The target is a GntR family DNA-binding transcriptional regulator from Desulfofustis glycolicus.

Target sequence: MRQVAYDWLKKQIITLDFPMGSCLVENTLCRDLGMGRTPIREALQQLAAEGLVTILPRKGIFVSNINFTDFENLIEVRIMLETHVVRRLARNRMLVGGVDPDRLEQIRALFDNVAELVEAGDIDALLVIERKFHQGLVALLNNPLLDDLAEHIFDLVTRTWYLSFKNRTKQDLAETLQENLDVFEKVCQGDAQAAEDAIVEHVMNFRSKVFHQPNVHYYHHP

Starting minibinder sequence: MRAYLYRDGTLVVRLDDDDDRVYVMDISDLLRKYSPDTEEFWRELALDAFFLLNLLGIDDFTVSLRDDDGLDVEIVLKDGDIYIYFF

Predicted starting complex, target first:
Amino acid sequence: MRQVAYDWLKKQIITLDFPMGSCLVENTLCRDLGMGRTPIREALQQLAAEGLVTILPRKGIFVSNINFTDFENLIEVRIMLETHVVRRLARNRMLVGGVDPDRLEQIRALFDNVAELVEAGDIDALLVIERKFHQGLVALLNNPLLDDLAEHIFDLVTRTWYLSFKNRTKQDLAETLQENLDVFEKVCQGDAQAAEDAIVEHVMNFRSKVFHQPNVHYYHHP
Amino acid sequence: MRAYLYRDGTLVVRLDDDDDRVYVMDISDLLRKYSPDTEEFWRELALDAFFLLNLLGIDDFTVSLRDDDGLDVEIVLKDGDIYIYFF
């Protein structure tokens, strides 16, 4: 019951079917899911602990927004996590039996239809590819704890990917998906430093497209 | 837009009187780091407001910010710059 409520709510939040800042009303959720209050409350508490929901005592329960500090913190964690992943995969690529070539081909195949999806402007499908790519690389290390940590981080970042992709040109989208493929190719070549440099550039390109620093001016009224 | 800063460091922003959506920032760490009497506090707060609203596609805004202690500040984004007015 709680796990079903949690999974459903998380999906609505990370896909923005429930917009940032919207109020989550327990009675409505109970009715919509056909569940009692206890599993709904437990799911909301779990989502709050994970940063997807904000509970304001006596004011309500809201879908969490993404602020600049949280975004910057996610960028830092993505760099730490994803550079470790690609560096280790590239080094394992050079070892006998290091990485299963069939699993690598499954990741490469994600990009088979990217050009068609970009031309169609299919943002939802492109986001699935983006997420499957990043999580797929993590999965190749065969570390279930790392898989769980990465899933949590990517759950938190998915809304920024969606908002960023929605506002990009087809050329920018094509370039973003090409960056993923470039990272993948460097991993396959076994070039750990090049793979690391490529993933850092990819994450930092995303950061720069989301945020430009404004000038700030101060005035005191007479 | 209207924002209210609670004593526990919760900042609540409403974009429009007719919009039920509420954007929440926990700025308790910012309040511990800087006093609201400082330029650094307002620069950091303005960057958070700018980031959220820019991500939502809002490129011109005025926010009236209040608290229980008589704080009265207006934060304006216009032409890519932020203007902060103290009353």

Nothing here is measured: all structures and outcomes are computed predictions.

Trial 1 makes Leu55Ile in the binder's second helix, where leucine touches target Leu163. The sequence containing it is predicted to bind with about the same tightness, so the starting design remains the running best. Isoleucine keeps that contact and reaches target Met20, which binder Leu56 lets go. One aliphatic side chain seems to stand in for the other.

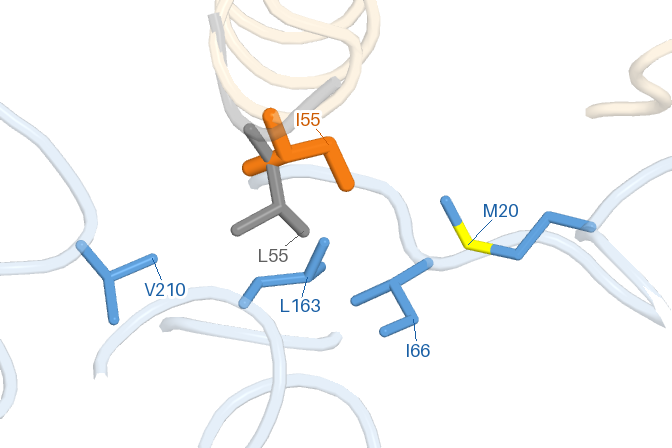
Leu55Ile, with the old side chain gray, the new one orange, and target Met20, Ile66, Leu163 and Val210 blue. The close-ups each come from a single predicted structure, whose polar contacts are dashed; a bond that most other predictions lack is treated as absent in the text.

Trial 2 makes Arg21Glu in a binder loop, where arginine rests against target Gly21 and Ser22. Under this mutation the predicted interface becomes weaker, and it is dropped. Glutamate finds no steady partner, and binder Val22 and Tyr23 lose their hydrogen bonds to the target backbone. The shorter, oppositely charged side chain may unsettle this whole stretch.

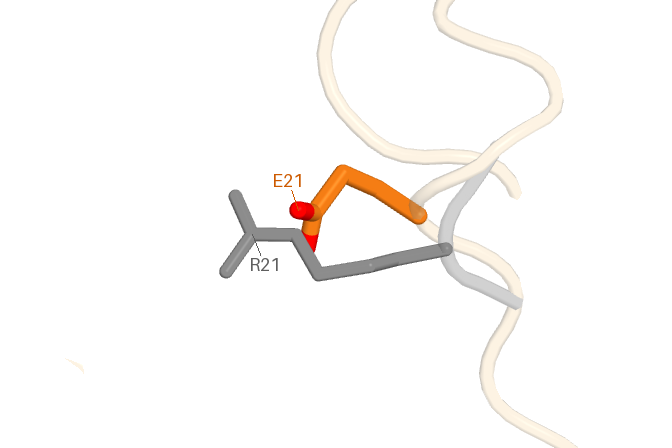
Arg21Glu, with the old binder laid onto the new pose and no target residue near enough to draw.

Trial 3 makes Ile84Asp in the binder's sixth strand. Isoleucine lies against target Val216 and Tyr218, while its backbone pairs with target His217 and Tyr219. Should this mutation be made, recognition is expected to deteriorate sharply, so isoleucine stays. The variant cannot be placed reliably on the target, plausibly because burying a charge between nonpolar side chains is costly and aspartate suits strands poorly.

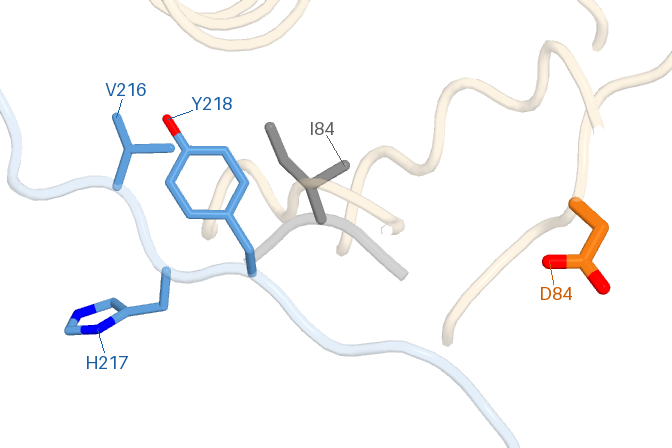
Ile84Asp laid onto the earlier design's pose, beside target Val216, His217 and Tyr218.

Trial 4 combines Glu39Gln and Arg43Met in the binder's second helix. Glu39 touches target Tyr218 and hydrogen-bonds to it through its own backbone, while Arg43 grazes target Gln213, Val216 and Tyr218. With both in place, the binder roughly matches the running best in prediction, and neither is kept. Gln39 retains the contact without the bond, and Met43 settles against target Val216, perhaps an even trade.

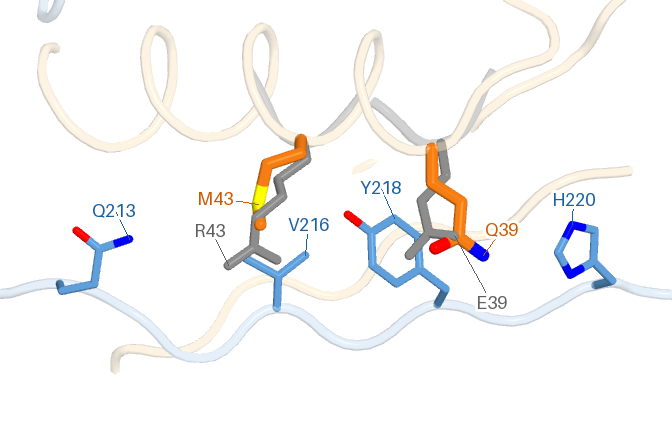
Glu39Gln and Arg43Met near target Gln213, Val216, Tyr218 and His220.

Trial 5 pairs Tyr23Ile with Phe51Tyr. Binder Tyr23, in the third strand, contacts target Met20 and Gly21, and helical Phe51 nestles among target Ile66, Asn67, Phe68, Phe71, Val210 and Phe211. This sequence is predicted to bind far more loosely and is discarded. No dependable bound arrangement emerges. A hydroxyl may be unwelcome in that largely hydrophobic pocket, though losing Tyr23 could also be responsible.

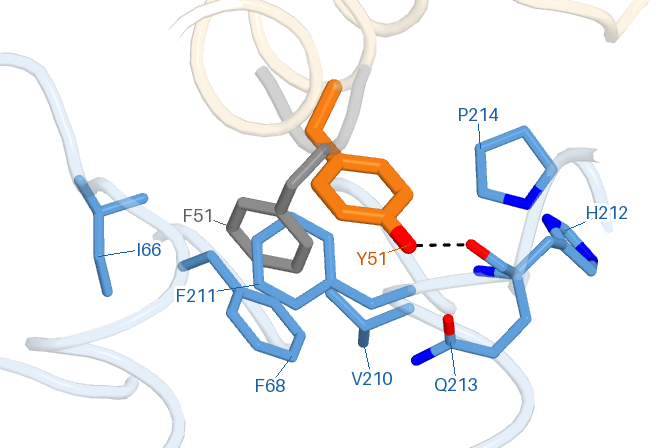
Phe51Tyr among target residues including Ile66, Phe68, Val210 and Phe211.

Trial 6 makes Glu39Met and Arg43Gln, again replacing the binder's helical residues beside target Tyr218. Under these mutations the modelled interface becomes neither clearly stronger nor weaker, and the running best stands. Met39 leans on that tyrosine and Gln43 only brushes it. Together with trial 4, this suggests that the pair of charges is dispensable.

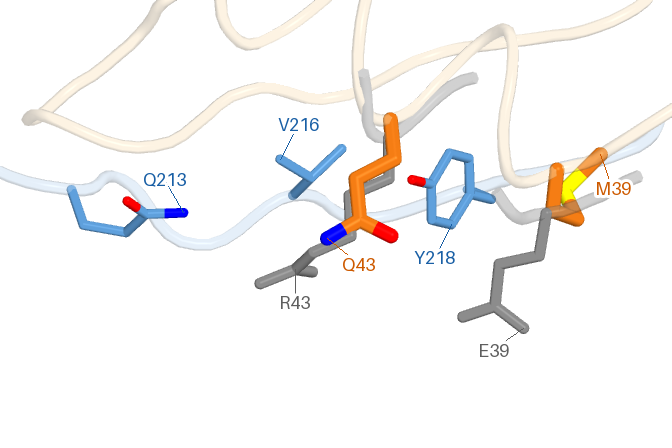
Glu39Met and Arg43Gln near target Gln213, Val216 and Tyr218.

Trial 7 combines Tyr23Ser, Phe51Met and Leu55Ile, whose original residues meet the target at Met20 and Gly21, the Phe68 pocket, and Leu163, respectively. Should all three be made, predicted recognition deteriorates, so none is kept. The placement is too uncertain to read contacts from. Since Leu55Ile alone is neutral, the loss of one or both aromatic rings is the likelier cause.

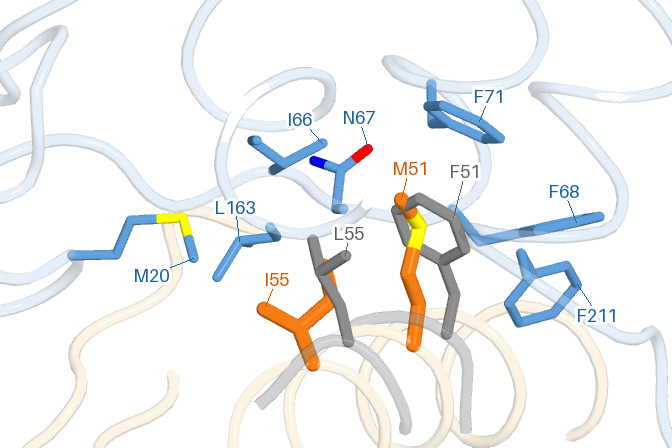
Phe51Met and Leu55Ile with target residues including Met20, Phe68, Phe71, Leu163 and Phe211.

Trial 8 makes Asp81Glu and Ile82Leu in the binder's sixth strand. Asp81 hydrogen-bonds to target Asn215 and His217, and Ile82 pairs with their backbones while touching target Pro214 and Val216. With both in place, the binder is predicted to outperform the running best, and it takes over. Glu81 bonds only to the histidine, and Leu82 preserves the isoleucine's contacts. Elsewhere, binder Leu55 reaches target Ile66 and some other contacts lapse. These shifts do not clearly explain the gain, and neither mutation can be credited alone.

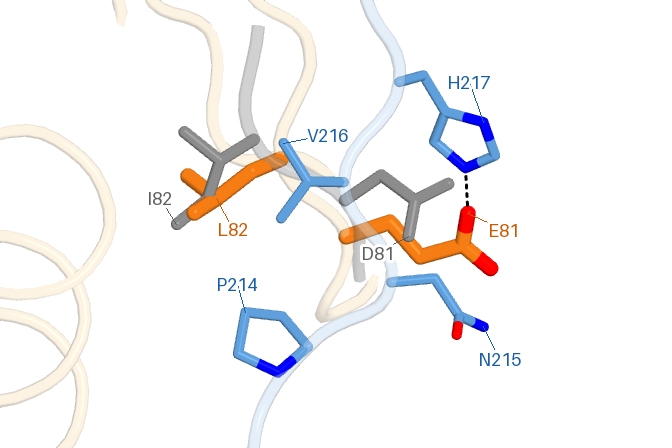
Asp81Glu and Ile82Leu alongside target Pro214, Asn215, Val216 and His217.

Trial 9 adds Leu47Tyr and Tyr85Gln to this new design. Binder Leu47 touches target Pro214 from the second helix, and Tyr85 meets target Tyr219 from the sixth strand. The resulting sequence is predicted to bind about as tightly as the running best and is not adopted. Tyr47 adds target Phe68, Phe211 and a hydrogen bond to Gln213, while Gln85 keeps its neighbor and bonds to target His221. Either the extra contacts are worth little or the mutations offset each other.

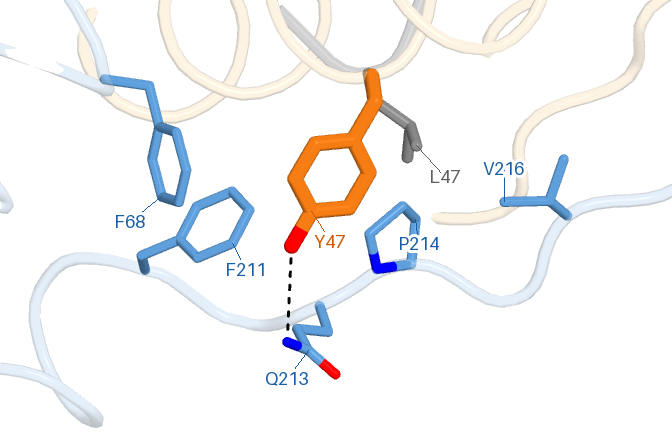
Leu47Tyr with target Phe68, Phe211, Gln213, Pro214 and Val216.

Trial 10 combines Tyr6Phe, Phe51Met and the reversion Glu81Asp. Binder Tyr6, in the first strand, touches target Lys59 and bonds to the backbone of target Pro57; Phe51 fills its pocket, and Glu81 bonds to target His217. Under these mutations the predicted interface becomes much weaker, and they are dropped. No trustworthy complex results. Every variant so far lacking Phe51 fares poorly, which implicates its ring without isolating it.

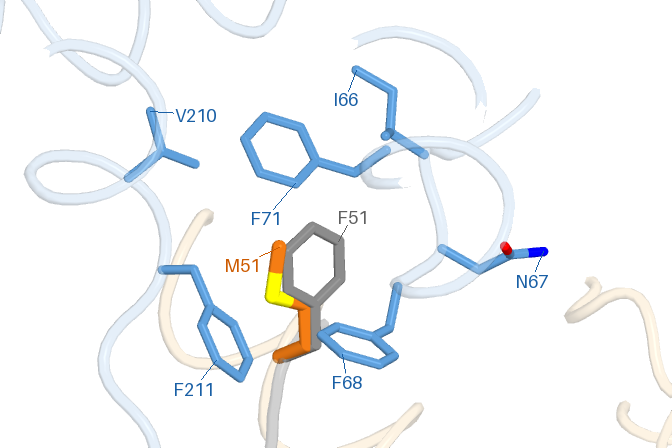
Phe51Met among target Ile66, Asn67, Phe68, Phe71, Val210 and Phe211.

Trial 11 makes Tyr4Asn in the binder's first strand and Leu56Phe in its second helix, where the old residues touch target Lys59 and Met20, respectively. Should both be made, recognition is expected to deteriorate, so the running best holds. Asn4 has no lasting contact, and Phe56 merely skims the methionine. Asparagine may be too short, or the rigid phenyl ring may fit less well than leucine.

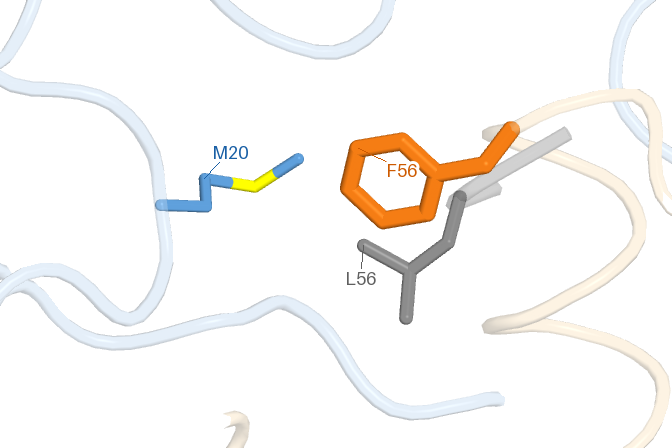
Leu56Phe beside target Met20.

Trial 12 combines Leu47Tyr, Leu55Gly and Phe87Tyr. Binder Leu47 touches target Pro214, Leu55 meets target Ile66 and Leu163, and terminal Phe87 rests on target His221. With these in place, the binder far outperforms the running best in prediction, and all are carried forward. Tyr47 spreads across target Phe68, Phe211, Gln213 and Pro214, Gly55 hardly reaches the target, and Tyr87 stays on the histidine. Binder Asp8 gains a salt bridge to target Lys59, while contacts with target Gly21 are lost. Removing bulk at position 55 may let the binder reseat, but no mutation is isolated, and Tyr47 brings no net gain in trial 9.

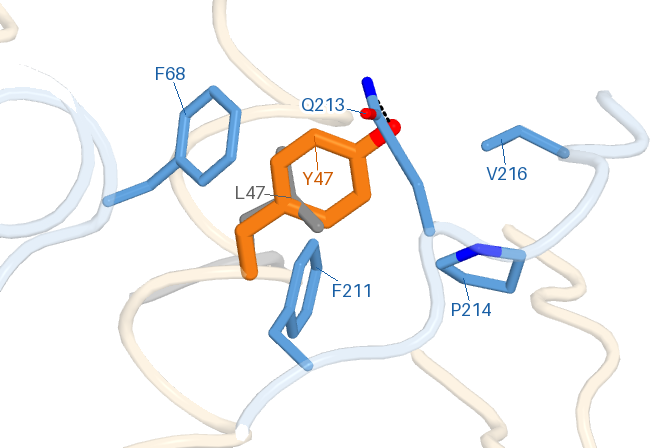
Leu47Tyr, with the old binder laid onto the new pose, near target Phe68, Phe211, Gln213, Pro214 and Val216.

Trial 13 makes Asp48Glu, Phe51Ile and Phe86Leu. On the binder's second helix, Asp48 touches target Asn67 and hydrogen-bonds to target Asn65 and the Phe68 backbone, and Phe51 occupies the adjoining pocket. Binder Phe86 lies against target Tyr218 and His220. This sequence is predicted to bind much more loosely and is set aside. Glu48 loses the hydrogen bonds, Ile51 loses target Phe68 and Phe71 while picking up Met20 and Leu163, and Leu86 keeps its contacts. The helix mutations therefore look the likelier cause.

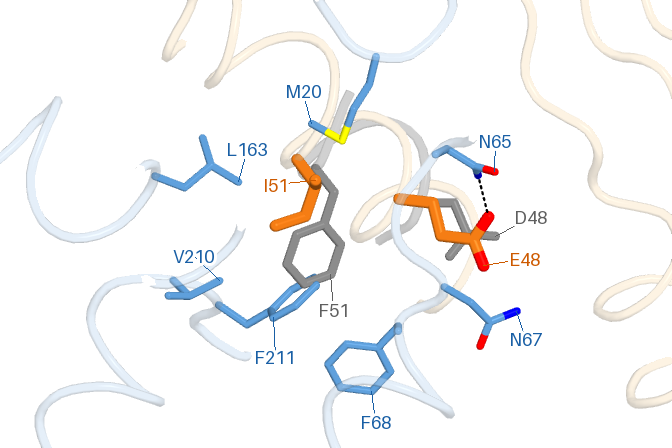
Asp48Glu and Phe51Ile with target residues including Met20, Asn65, Asn67, Phe68 and Phe211.

Trial 14 pairs Asp48Phe, replacing the same hydrogen-bonding aspartate, with Gly80Leu in a binder loop that grazes target Pro214 and Asn215. Under this pair the computed interface becomes far weaker, and neither is kept. Phe48 lies along target Asn65 to Asn67 without hydrogen bonds, Leu80 makes only glancing contact, and binder Lys33 and Glu44 lose their bonds to target Thr69. Position 48 may need a short polar side chain, although the loop could also depend on glycine's flexibility.

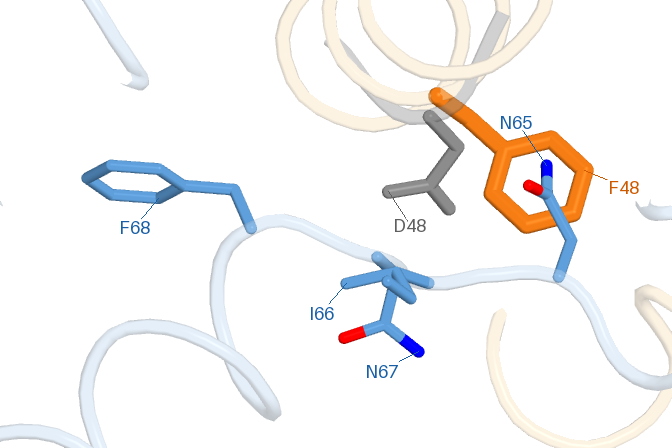
Asp48Phe beside target Asn65, Ile66, Asn67 and Phe68.

Trial 15 makes Phe50Met in the binder's second helix, where the ring touches target Phe211. Should it be made, predicted recognition improves, and this becomes the running best. Methionine keeps that contact and also reaches target Pro214. Its flexible nonpolar chain probably follows this surface better than a rigid ring does.

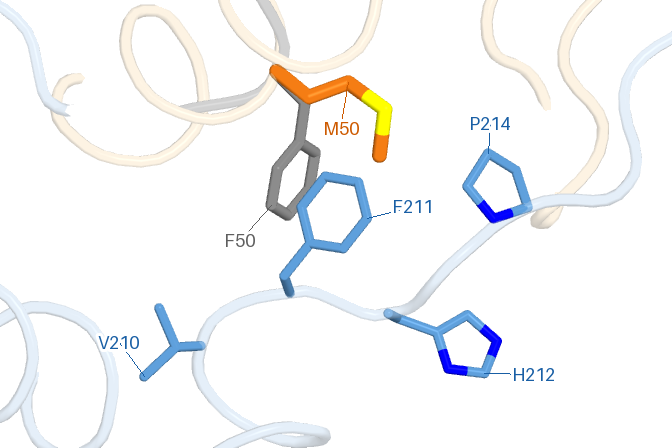
Phe50Met near target Val210, Phe211, His212 and Pro214.

Trial 16 makes Ile84Gln, where the binder's isoleucine touches target Tyr218 and pairs with the target strand. With glutamine in place, the binder is predicted to underperform the running best by a wide margin, so isoleucine stays. The local contacts survive and do not explain the drop, though some distant ones shift. Together with Ile84Asp, the result suggests a need for a hydrophobic, strand-favoring residue.

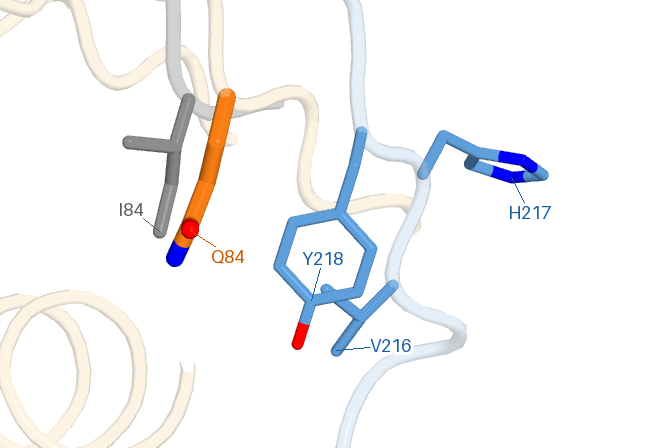
Ile84Gln beside target Val216, His217 and Tyr218.

Trial 17 makes Thr10Met in the binder's second strand, where threonine touches target Leu56. The sequence containing it is predicted to bind with essentially unchanged tightness and is not adopted. Methionine additionally reaches target Lys59, while binder Asp26 loses target Thr54, possibly cancelling any benefit.

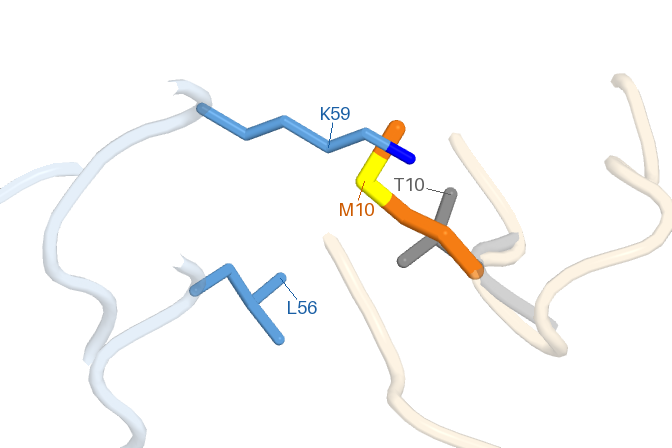
Thr10Met near target Leu56 and Lys59.

The overall best is the design from trial 15, predicted to be far better than the start. It carries Leu47Tyr, Phe50Met, Leu55Gly, Asp81Glu, Ile82Leu and Phe87Tyr.

Final sequence: MRAYLYRDGTLVVRLDDDDDRVYVMDISDLLRKYSPDTEEFWRELAYDAMFLLNGLGIDDFTVSLRDDDGLDVEIVLKDGELYIYFY

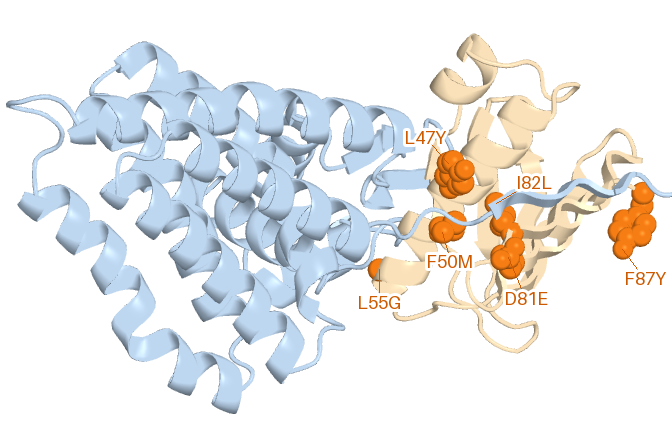
The final complex, with the target pale blue, the binder pale orange, and side chains that differ from the start as orange spheres.

The predictions favor a binder whose sixth strand pairs with the target backbone from Asn215 to His221, presenting hydrophobic side chains at binder positions 82, 84 and 86. Ile84 has the clearest support, while Glu81 and Leu82 are supported as a pair. They also favor a helix covering the hydrophobic patch around target Phe68, Phe211 and Pro214. There the binder offers Phe51 to the pocket, flexible Met50 beside it, and short Asp48 to hydrogen-bond with the target backbone. Binder Tyr47, Gly55 and Tyr87 are favored as a set, and positions 10, 39 and 43 tolerate the replacements tried.

The predictions argue against polar residues at binder position 84 and charge reversal at Arg21. Replacing binder Phe51 or Asp48 also looks best avoided, although that evidence comes only from combined mutations.